Side-chain replacements in a nanobody against a DUF4286 domain-containing protein

The target is a bacterial DUF4286 domain-containing protein.

Target sequence: MILFNTTFNLDTAVEAAWLQWARDVYFTLALDSGYVHKHHLMKLRYEDENNGSTYSLQLFFEKDTHLEKFLVEYEFKAMEELSMRFGANAVYFQTMLDVVI

Starting nanobody sequence: QVQLQESGGGLVQAGGSLRLSCTTSGFSDAIKIGSWFRQAPGEEREFVGAINLGSGSTDYADSVKGRFTISRDNAKNTFYLQMNSLKTEDTAVYYCAAIMYISLNVRNEKFYQYWGQGTQVTVSS

In silico complex, binder last:
């Protein structure tokens, strides 16, 4: 089981619009792909207001091949839309984690 | 299957300039980070610089800052290394590399999924 984690830092002014994008566009596309095992969206607790809002957008994959297919077929399209809508107000980085337990 | 091909290597005199190209094929639209590494004979491969192909943001090794510039042409599926004020210590095989996610550490070669075969750059005195 692999976690593909995207950590977003948002300008607070775009947080509501970004949450709507995440639910209606990103997770809809991810679930429709058929490659994603499960998903979570989590918000960083106790964040300094000067740092904006931080979210962990989590996609779980059963196999490396499912994650690779998701990246090449779906993920980049969603992130292109993100960039066009939010620009520098929604920055992110991504990590791949193996589920140990 | 992503493939990367370097071009533009060669022989140049110290103080000269050279431009390397990395052309990508197979799922080029999914590539998010393009990078250049180099390896001199008998040395470990070292980071030269990276570009976020979406945002255009760049990062450079201290040894090349101010002399090397990375750029992109997404319409041609190509990113570039412009090398100016070349020194003999810049002599190496230059590799392009790519990843399909936004890594925190673009300098670590272990995170790069795809690699070119390398192109020789030789700077003569």
């Amino acid at each position: 089981m692999i976690l593909f984690n995207t950590t977003f830092n948002l300008d607070t002014a775009v947080e509501a619009a970004w949450l709507q994008w995440a639910r209606d566009v990103y997770f809809t596309l991810a679930l429709d792909s058929g490659y994603v095992h499960k998903h979570h969206l989590m918000k960083l607790r106790y964040e300094d207001e000067n740092n904006g809002s931080t979210y962990s957008l989590q996609l779980f994959f059963e196999k490396d091949t499912h994650l690779e297919k998701f990246l090449v077929e779906y993920e980049f399209k969603a992130m292109e839309e993100l960039s066009m809508r939010f620009g520098a107000n929604a920055v992110y980085f991504q990590t791949m984690l193996d589920v140990v337990i | 299957q992503v493939q990367l091909q370097e071009s533009g290597g060669g022989l140049v005199q110290a103080g000269g300039s050279l431009r390397l190209s990395c052309t990508t094929s197979g799922f080029s639209d999914a590539i998010k980070i393009g990078s250049w590494f180099r390896q001199a004979p008998g040395e470990e491969r070292e980071f030269v610089g990276a570009i976020n192909l979406g945002s255009g943001s760049t990062d450079y090794a201290d040894s090349v800052k101010g002399r090397f510039t990375i750029s992109r042409d997404n319409a041609k599926n190509t990113f570039y290394l412009q090398m100016n004020s070349l020194k003999t210590e810049d002599t190496a095989v230059y590799y392009c590399a790519a990843i399909m996610y936004i890594s925190l550490n673009v300098r670590n070669e272990k995170f790069y999924q795809y690699w070119g075969q390398g192109t020789q750059v030789t700077v003569s005195s």

All structures described here are computational predictions, and each outcome is calculated from the modelled interface rather than measured.

The L104P mutant, altered in the nanobody's CDR3 loop (numbering is sequential along each chain), outperforms the starting design in silico. Leu104 rests against Phe93 on a strand of the target, and Pro104 keeps that contact while also reaching the target's Thr95. The compact ring may fit this stretch of strand better, and because proline restricts the backbone it may also steady the loop. This mutant becomes the working design.

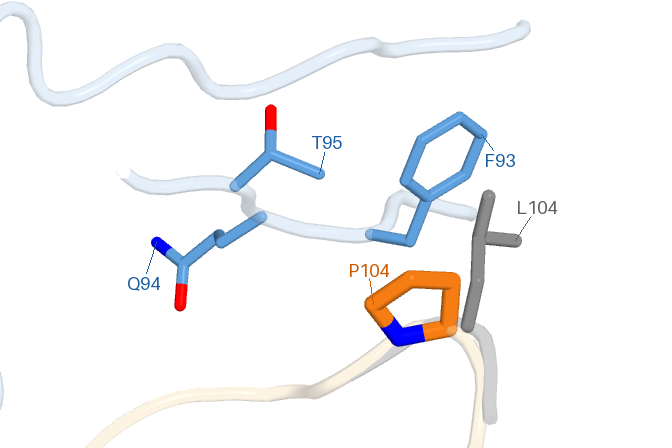
L104P beside target residues Phe93, Gln94 and Thr95, with the old side chain in gray, the new one in orange and the target's residues in blue. Only one of the repeated predictions is pictured each time, with dashes for its possible hydrogen bonds; a bond that most other predictions lack is treated as absent in the text.

Y114R, further along CDR3, underperforms the working design by a wide margin. In the working design, Tyr114 forms a hydrogen bond with Glu68 on a target helix. Arginine could in principle pair with that glutamate, yet the mutant cannot be placed on the target with confidence. A complementary charge on a flexible chain appears to be no substitute for the rigid ring and hydroxyl of tyrosine.

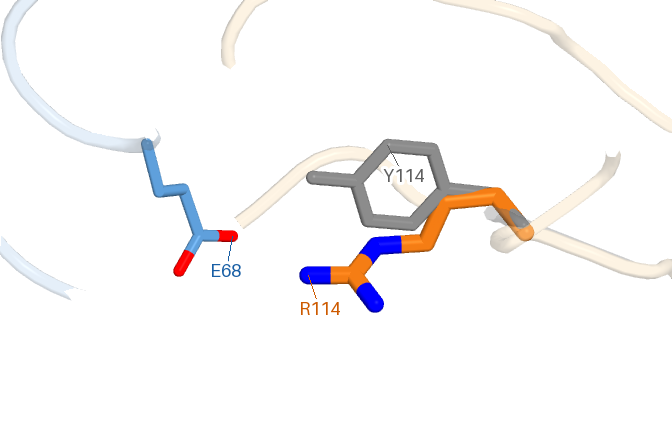
Y114R with the target's Glu68.

A valine at the same position, Y114V, also underperforms heavily. Valine is short and has no polar group, so it cannot reproduce the hydrogen bond from Tyr114 to the target's Glu68. No reliable complex is predicted, which suggests that a small hydrophobic side chain is not enough here.

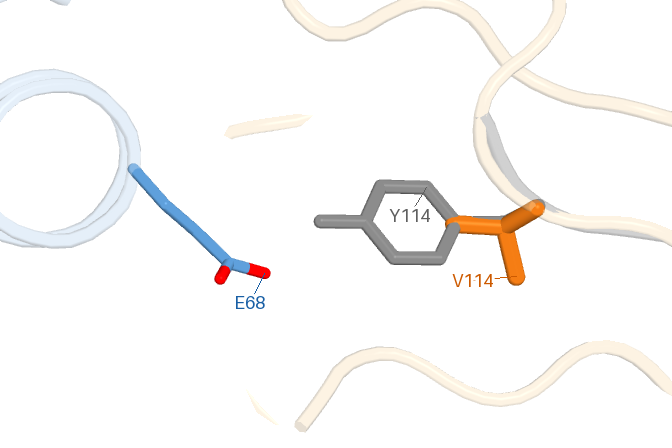
Y114V next to Glu68 of the target.

In CDR1, the D29I mutant strongly underperforms in silico. Asp29 lies against Phe76 on the target's helical surface, a neighbor that might seem to suit isoleucine, but the mutant's position on the target is uncertain. The contact alone does not explain this. Aspartate may help shape the loop or favor a partly exposed site, and it stays in the working design.

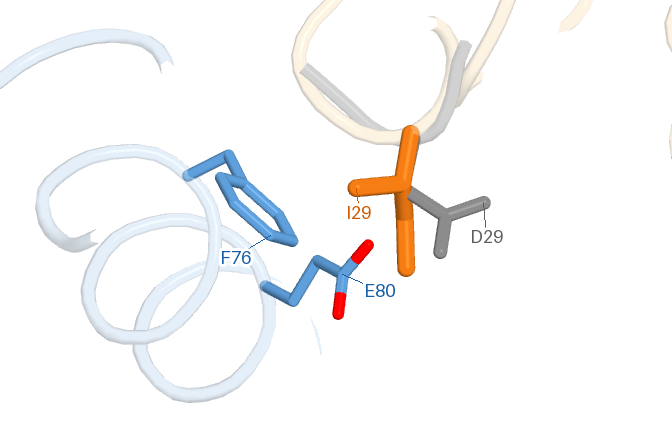
D29I with target residues Phe76 and Glu80.

With Y114W in CDR3, the nanobody underperforms the working design severely. Tryptophan, like tyrosine, is aromatic and can donate a hydrogen bond, but the prediction yields no dependable arrangement of the two chains. Its ring system is larger and its donor sits elsewhere, so the bond to the target's Glu68 may depend on the particular geometry of Tyr114.

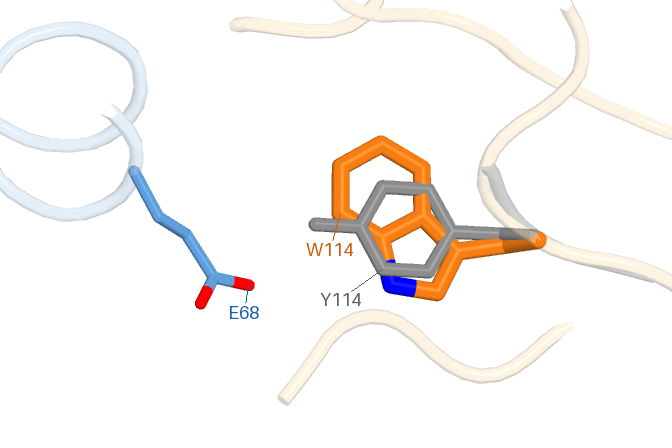
Y114W alongside the target's Glu68.

The CDR1 replacement D29F greatly underperforms as well. Exchanging aspartate for phenylalanine could allow ring stacking with the target's Phe76, but no trustworthy model of the complex emerges to support this. Since a branched and an aromatic hydrophobic residue both fare poorly, the small size or the charge of Asp29 probably matters more than added nonpolar surface.

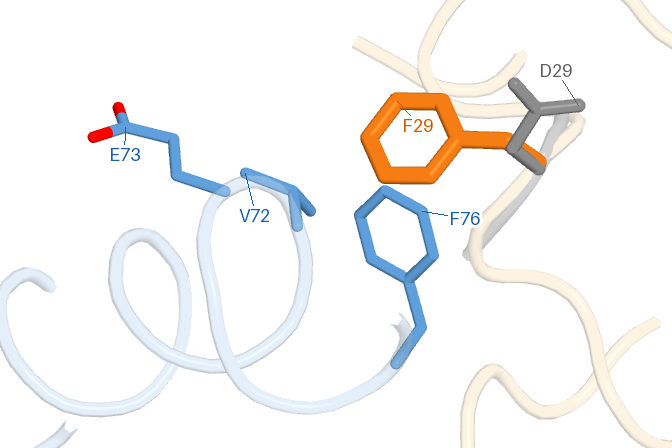
D29F near target residues Val72, Glu73 and Phe76.

P104S, which exchanges the CDR3 proline for serine, underperforms in silico. Pro104 touches the target's Phe93 and Thr95, whereas the serine mutant is placed too uncertainly for its contacts to be read. A small polar side chain presumably offers less to the phenylalanine ring and leaves the backbone freer. Proline is retained.

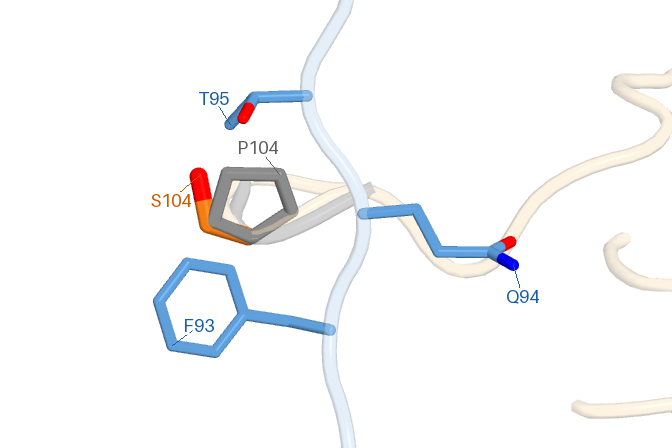
P104S with Phe93, Gln94 and Thr95 of the target.

The K32N mutant in CDR1 underperforms the working design by a large margin. Lys32 makes a salt bridge with the target's Glu75 and also leans on its Phe76. Asparagine is neutral and shorter, so it cannot form that salt bridge, and the mutant has no well-supported binding mode. The loss of charge and reach is a likely cause.

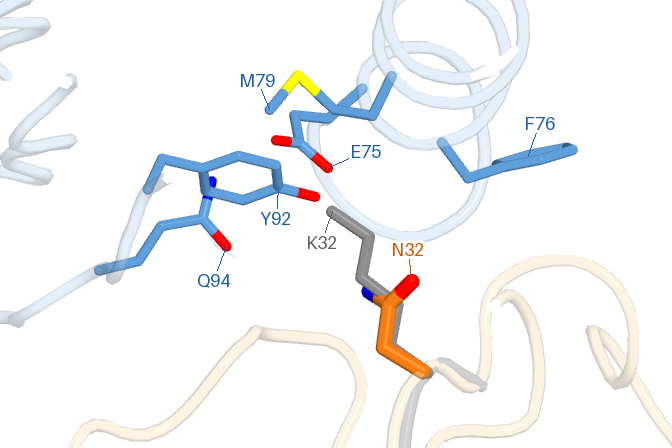
K32N among target residues Glu75, Phe76, Met79, Tyr92 and Gln94.

Arginine at that position, K32R, outperforms the working design in silico. Arg32 preserves the salt bridge with the target's Glu75, although it gives up the contact that lysine made with Phe76. The charge pairing therefore seems the more important of the two interactions, and the broad guanidinium group may engage the carboxylate more favorably than an amine does. The working design now carries L104P+K32R.

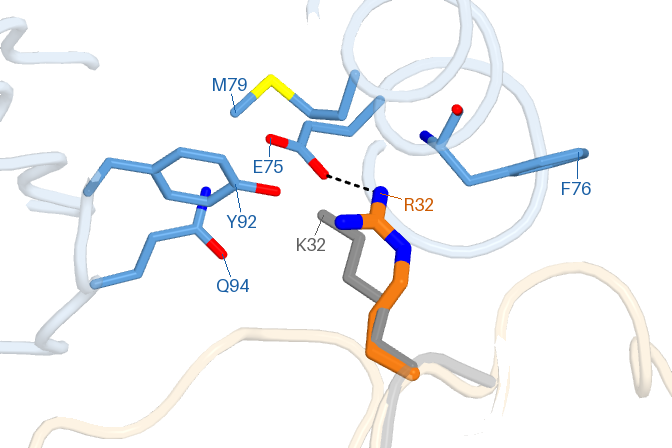
K32R among target residues Glu75, Phe76, Met79, Tyr92 and Gln94.

Against this new working design, R32Y underperforms sharply. Tyrosine is large and can form hydrogen bonds, but it lacks the positive charge that pairs Arg32 with the target's Glu75, and the predicted complex becomes unreliable. Although the target has aromatic residues nearby, an added ring apparently does not compensate for the salt bridge.

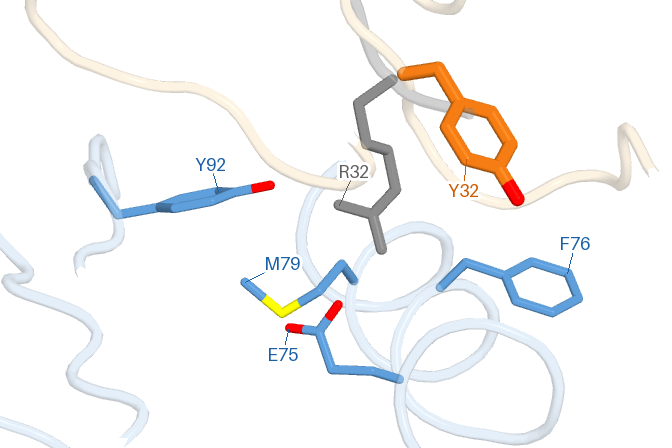
R32Y with the target's Glu75, Phe76, Met79 and Tyr92.

R32G, which removes the same CDR1 side chain altogether, likewise underperforms by a wide margin. Glycine has nothing to offer the target's Glu75 and may loosen the loop, and no convincing placement is found. The three neutral residues tried here differ greatly in size yet all fare poorly, which points to a need for a long, positively charged side chain.

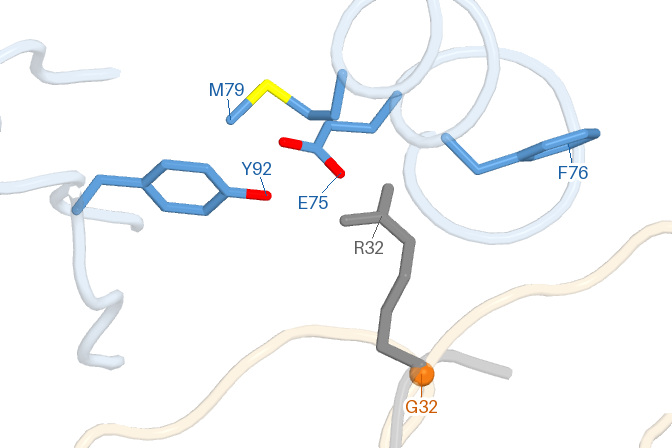
R32G with the target's Glu75, Phe76, Met79 and Tyr92.

The A30I mutant, also in CDR1, heavily underperforms in silico. Ala30 sits against Val72 and Phe76, about one helical turn apart on the target. Isoleucine matches their hydrophobic character, but its contacts cannot be assigned with any certainty. The space may admit little more than a methyl group, so that a branched side chain would push the loop away from the helix.

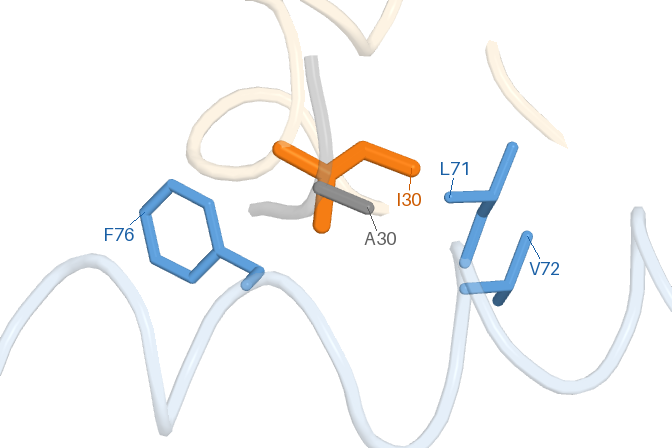
A30I beside target residues Leu71, Val72 and Phe76.

F27L, near the start of CDR1, underperforms the working design. Phe27 contacts the target's Val72, and Leu27 keeps this contact and adds one with Glu68. Elsewhere in the loop, however, the nanobody's Ala30 loses its contact with the target's Phe76. The aromatic ring may help seat CDR1 along the helix, so that a local gain in contact comes at a cost to a neighbor. Phe27 is kept.

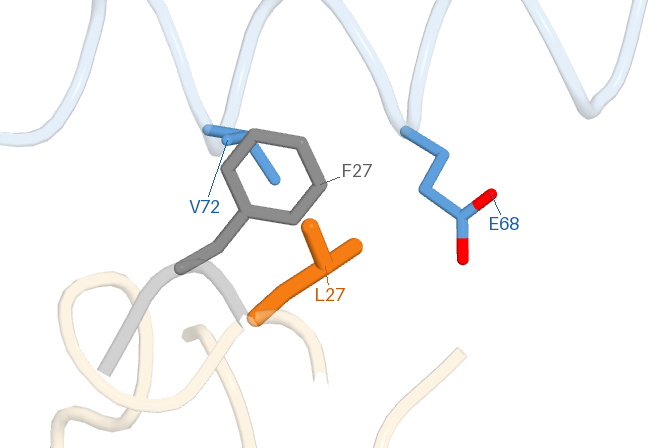
F27L with Glu68 and Val72 of the target.

Y114V, now made in the working design that contains Arg32, again strongly underperforms. The hydroxyl that bonds to the target's Glu68 is removed, and the nanobody's placement is once more in doubt. Arginine in CDR1 does not appear to make the CDR3 tyrosine dispensable.

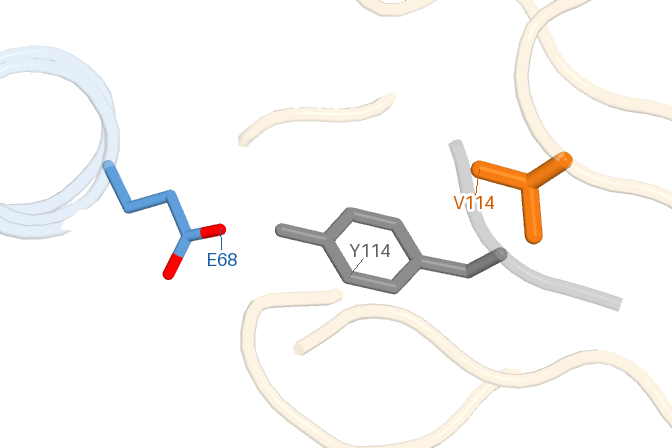
Y114V shown with the target's Glu68.

The CDR3 mutant Y101S underperforms severely in silico. Tyr101 lies across Phe4, Gln94 and Met96 on the target's strands, and serine is much too small to span these residues. No credible complex is obtained, consistent with the tyrosine ring acting as an anchor on this largely nonpolar patch.

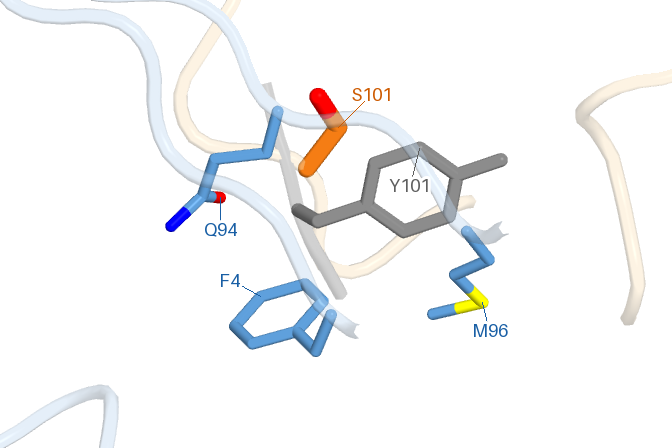
Y101S with target residues Phe4, Gln94 and Met96.

The F111E mutant, also in CDR3, outperforms the working design in silico by a wide margin. Neither Phe111 nor Glu111 makes a persistent contact with the target, so direct contacts do not explain the result. Exchanging a hydrophobic ring for a charged group that prefers solvent may favor a suitable CDR3 conformation, but this is conjecture. The replacement is carried forward.

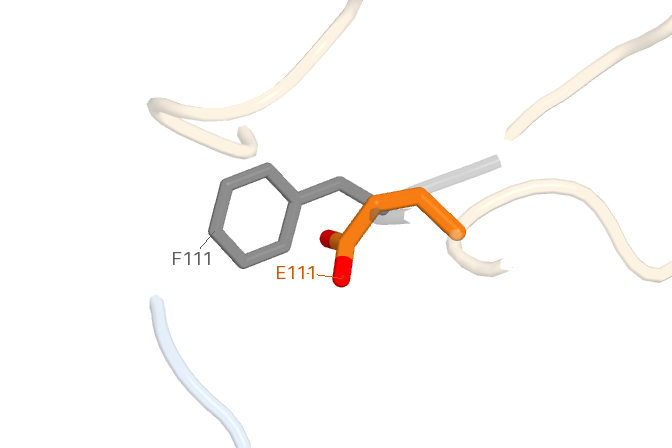
F111E in the nanobody, with no target residue near enough to be drawn.

The best design of the series is K32R+L104P+F111E, which far outperforms the starting nanobody in silico. Its interface is predicted with moderate confidence.

Final nanobody sequence: QVQLQESGGGLVQAGGSLRLSCTTSGFSDAIRIGSWFRQAPGEEREFVGAINLGSGSTDYADSVKGRFTISRDNAKNTFYLQMNSLKTEDTAVYYCAAIMYISPNVRNEKEYQYWGQGTQVTVSS

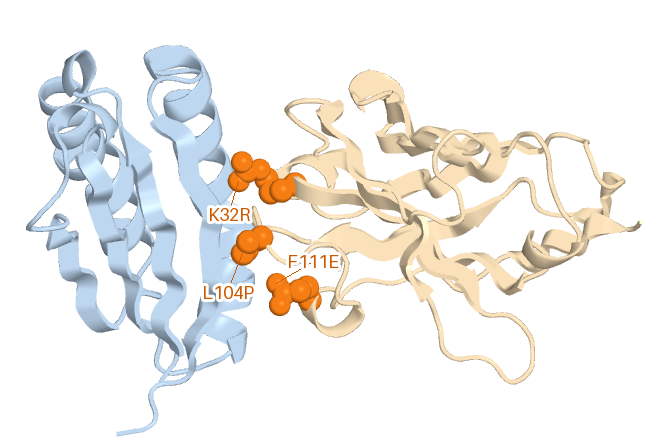
The whole final complex, with the target in pale blue, the nanobody in pale orange and the side chains of K32R+L104P+F111E as orange spheres.

The predictions favor a binder that engages both the helical surface and the strands of this target. On the helical side, nanobody position 32 calls for a long, positive side chain opposite the target's Glu75. Arginine is preferred to lysine, and in the final model it also forms a hydrogen bond with the target's Tyr92. The rest of CDR1 does best with an aromatic Phe27 against the target's Val72 and Glu73, a small Ala30 against Val72 and Phe76, and a short, polar Asp29 beside Phe76. In CDR3, tyrosine at position 114 supplies the hydrogen bond to the target's Glu68, and arginine, valine and tryptophan are all poor substitutes.

On the strands, the predictions favor a broad aromatic side chain at nanobody position 101, covering the target's Phe4, Gln94 and Met96, and proline at position 104, against Phe93 and Thr95. The nanobody's Ile102 adds backbone hydrogen bonding with the target's Gln94, and its Met100 meets the helical residues Leu71 and Val72, although neither position is varied in this series. At position 111, which has no lasting contact with the target, glutamate is much preferred to phenylalanine. The changes that the predictions argue against are removing the positive charge at position 32, shrinking the aromatic residues at 27 and 101, replacing Tyr114, putting serine at 104, and adding hydrophobic bulk at 29 or 30, even though the target surface facing those two positions is nonpolar.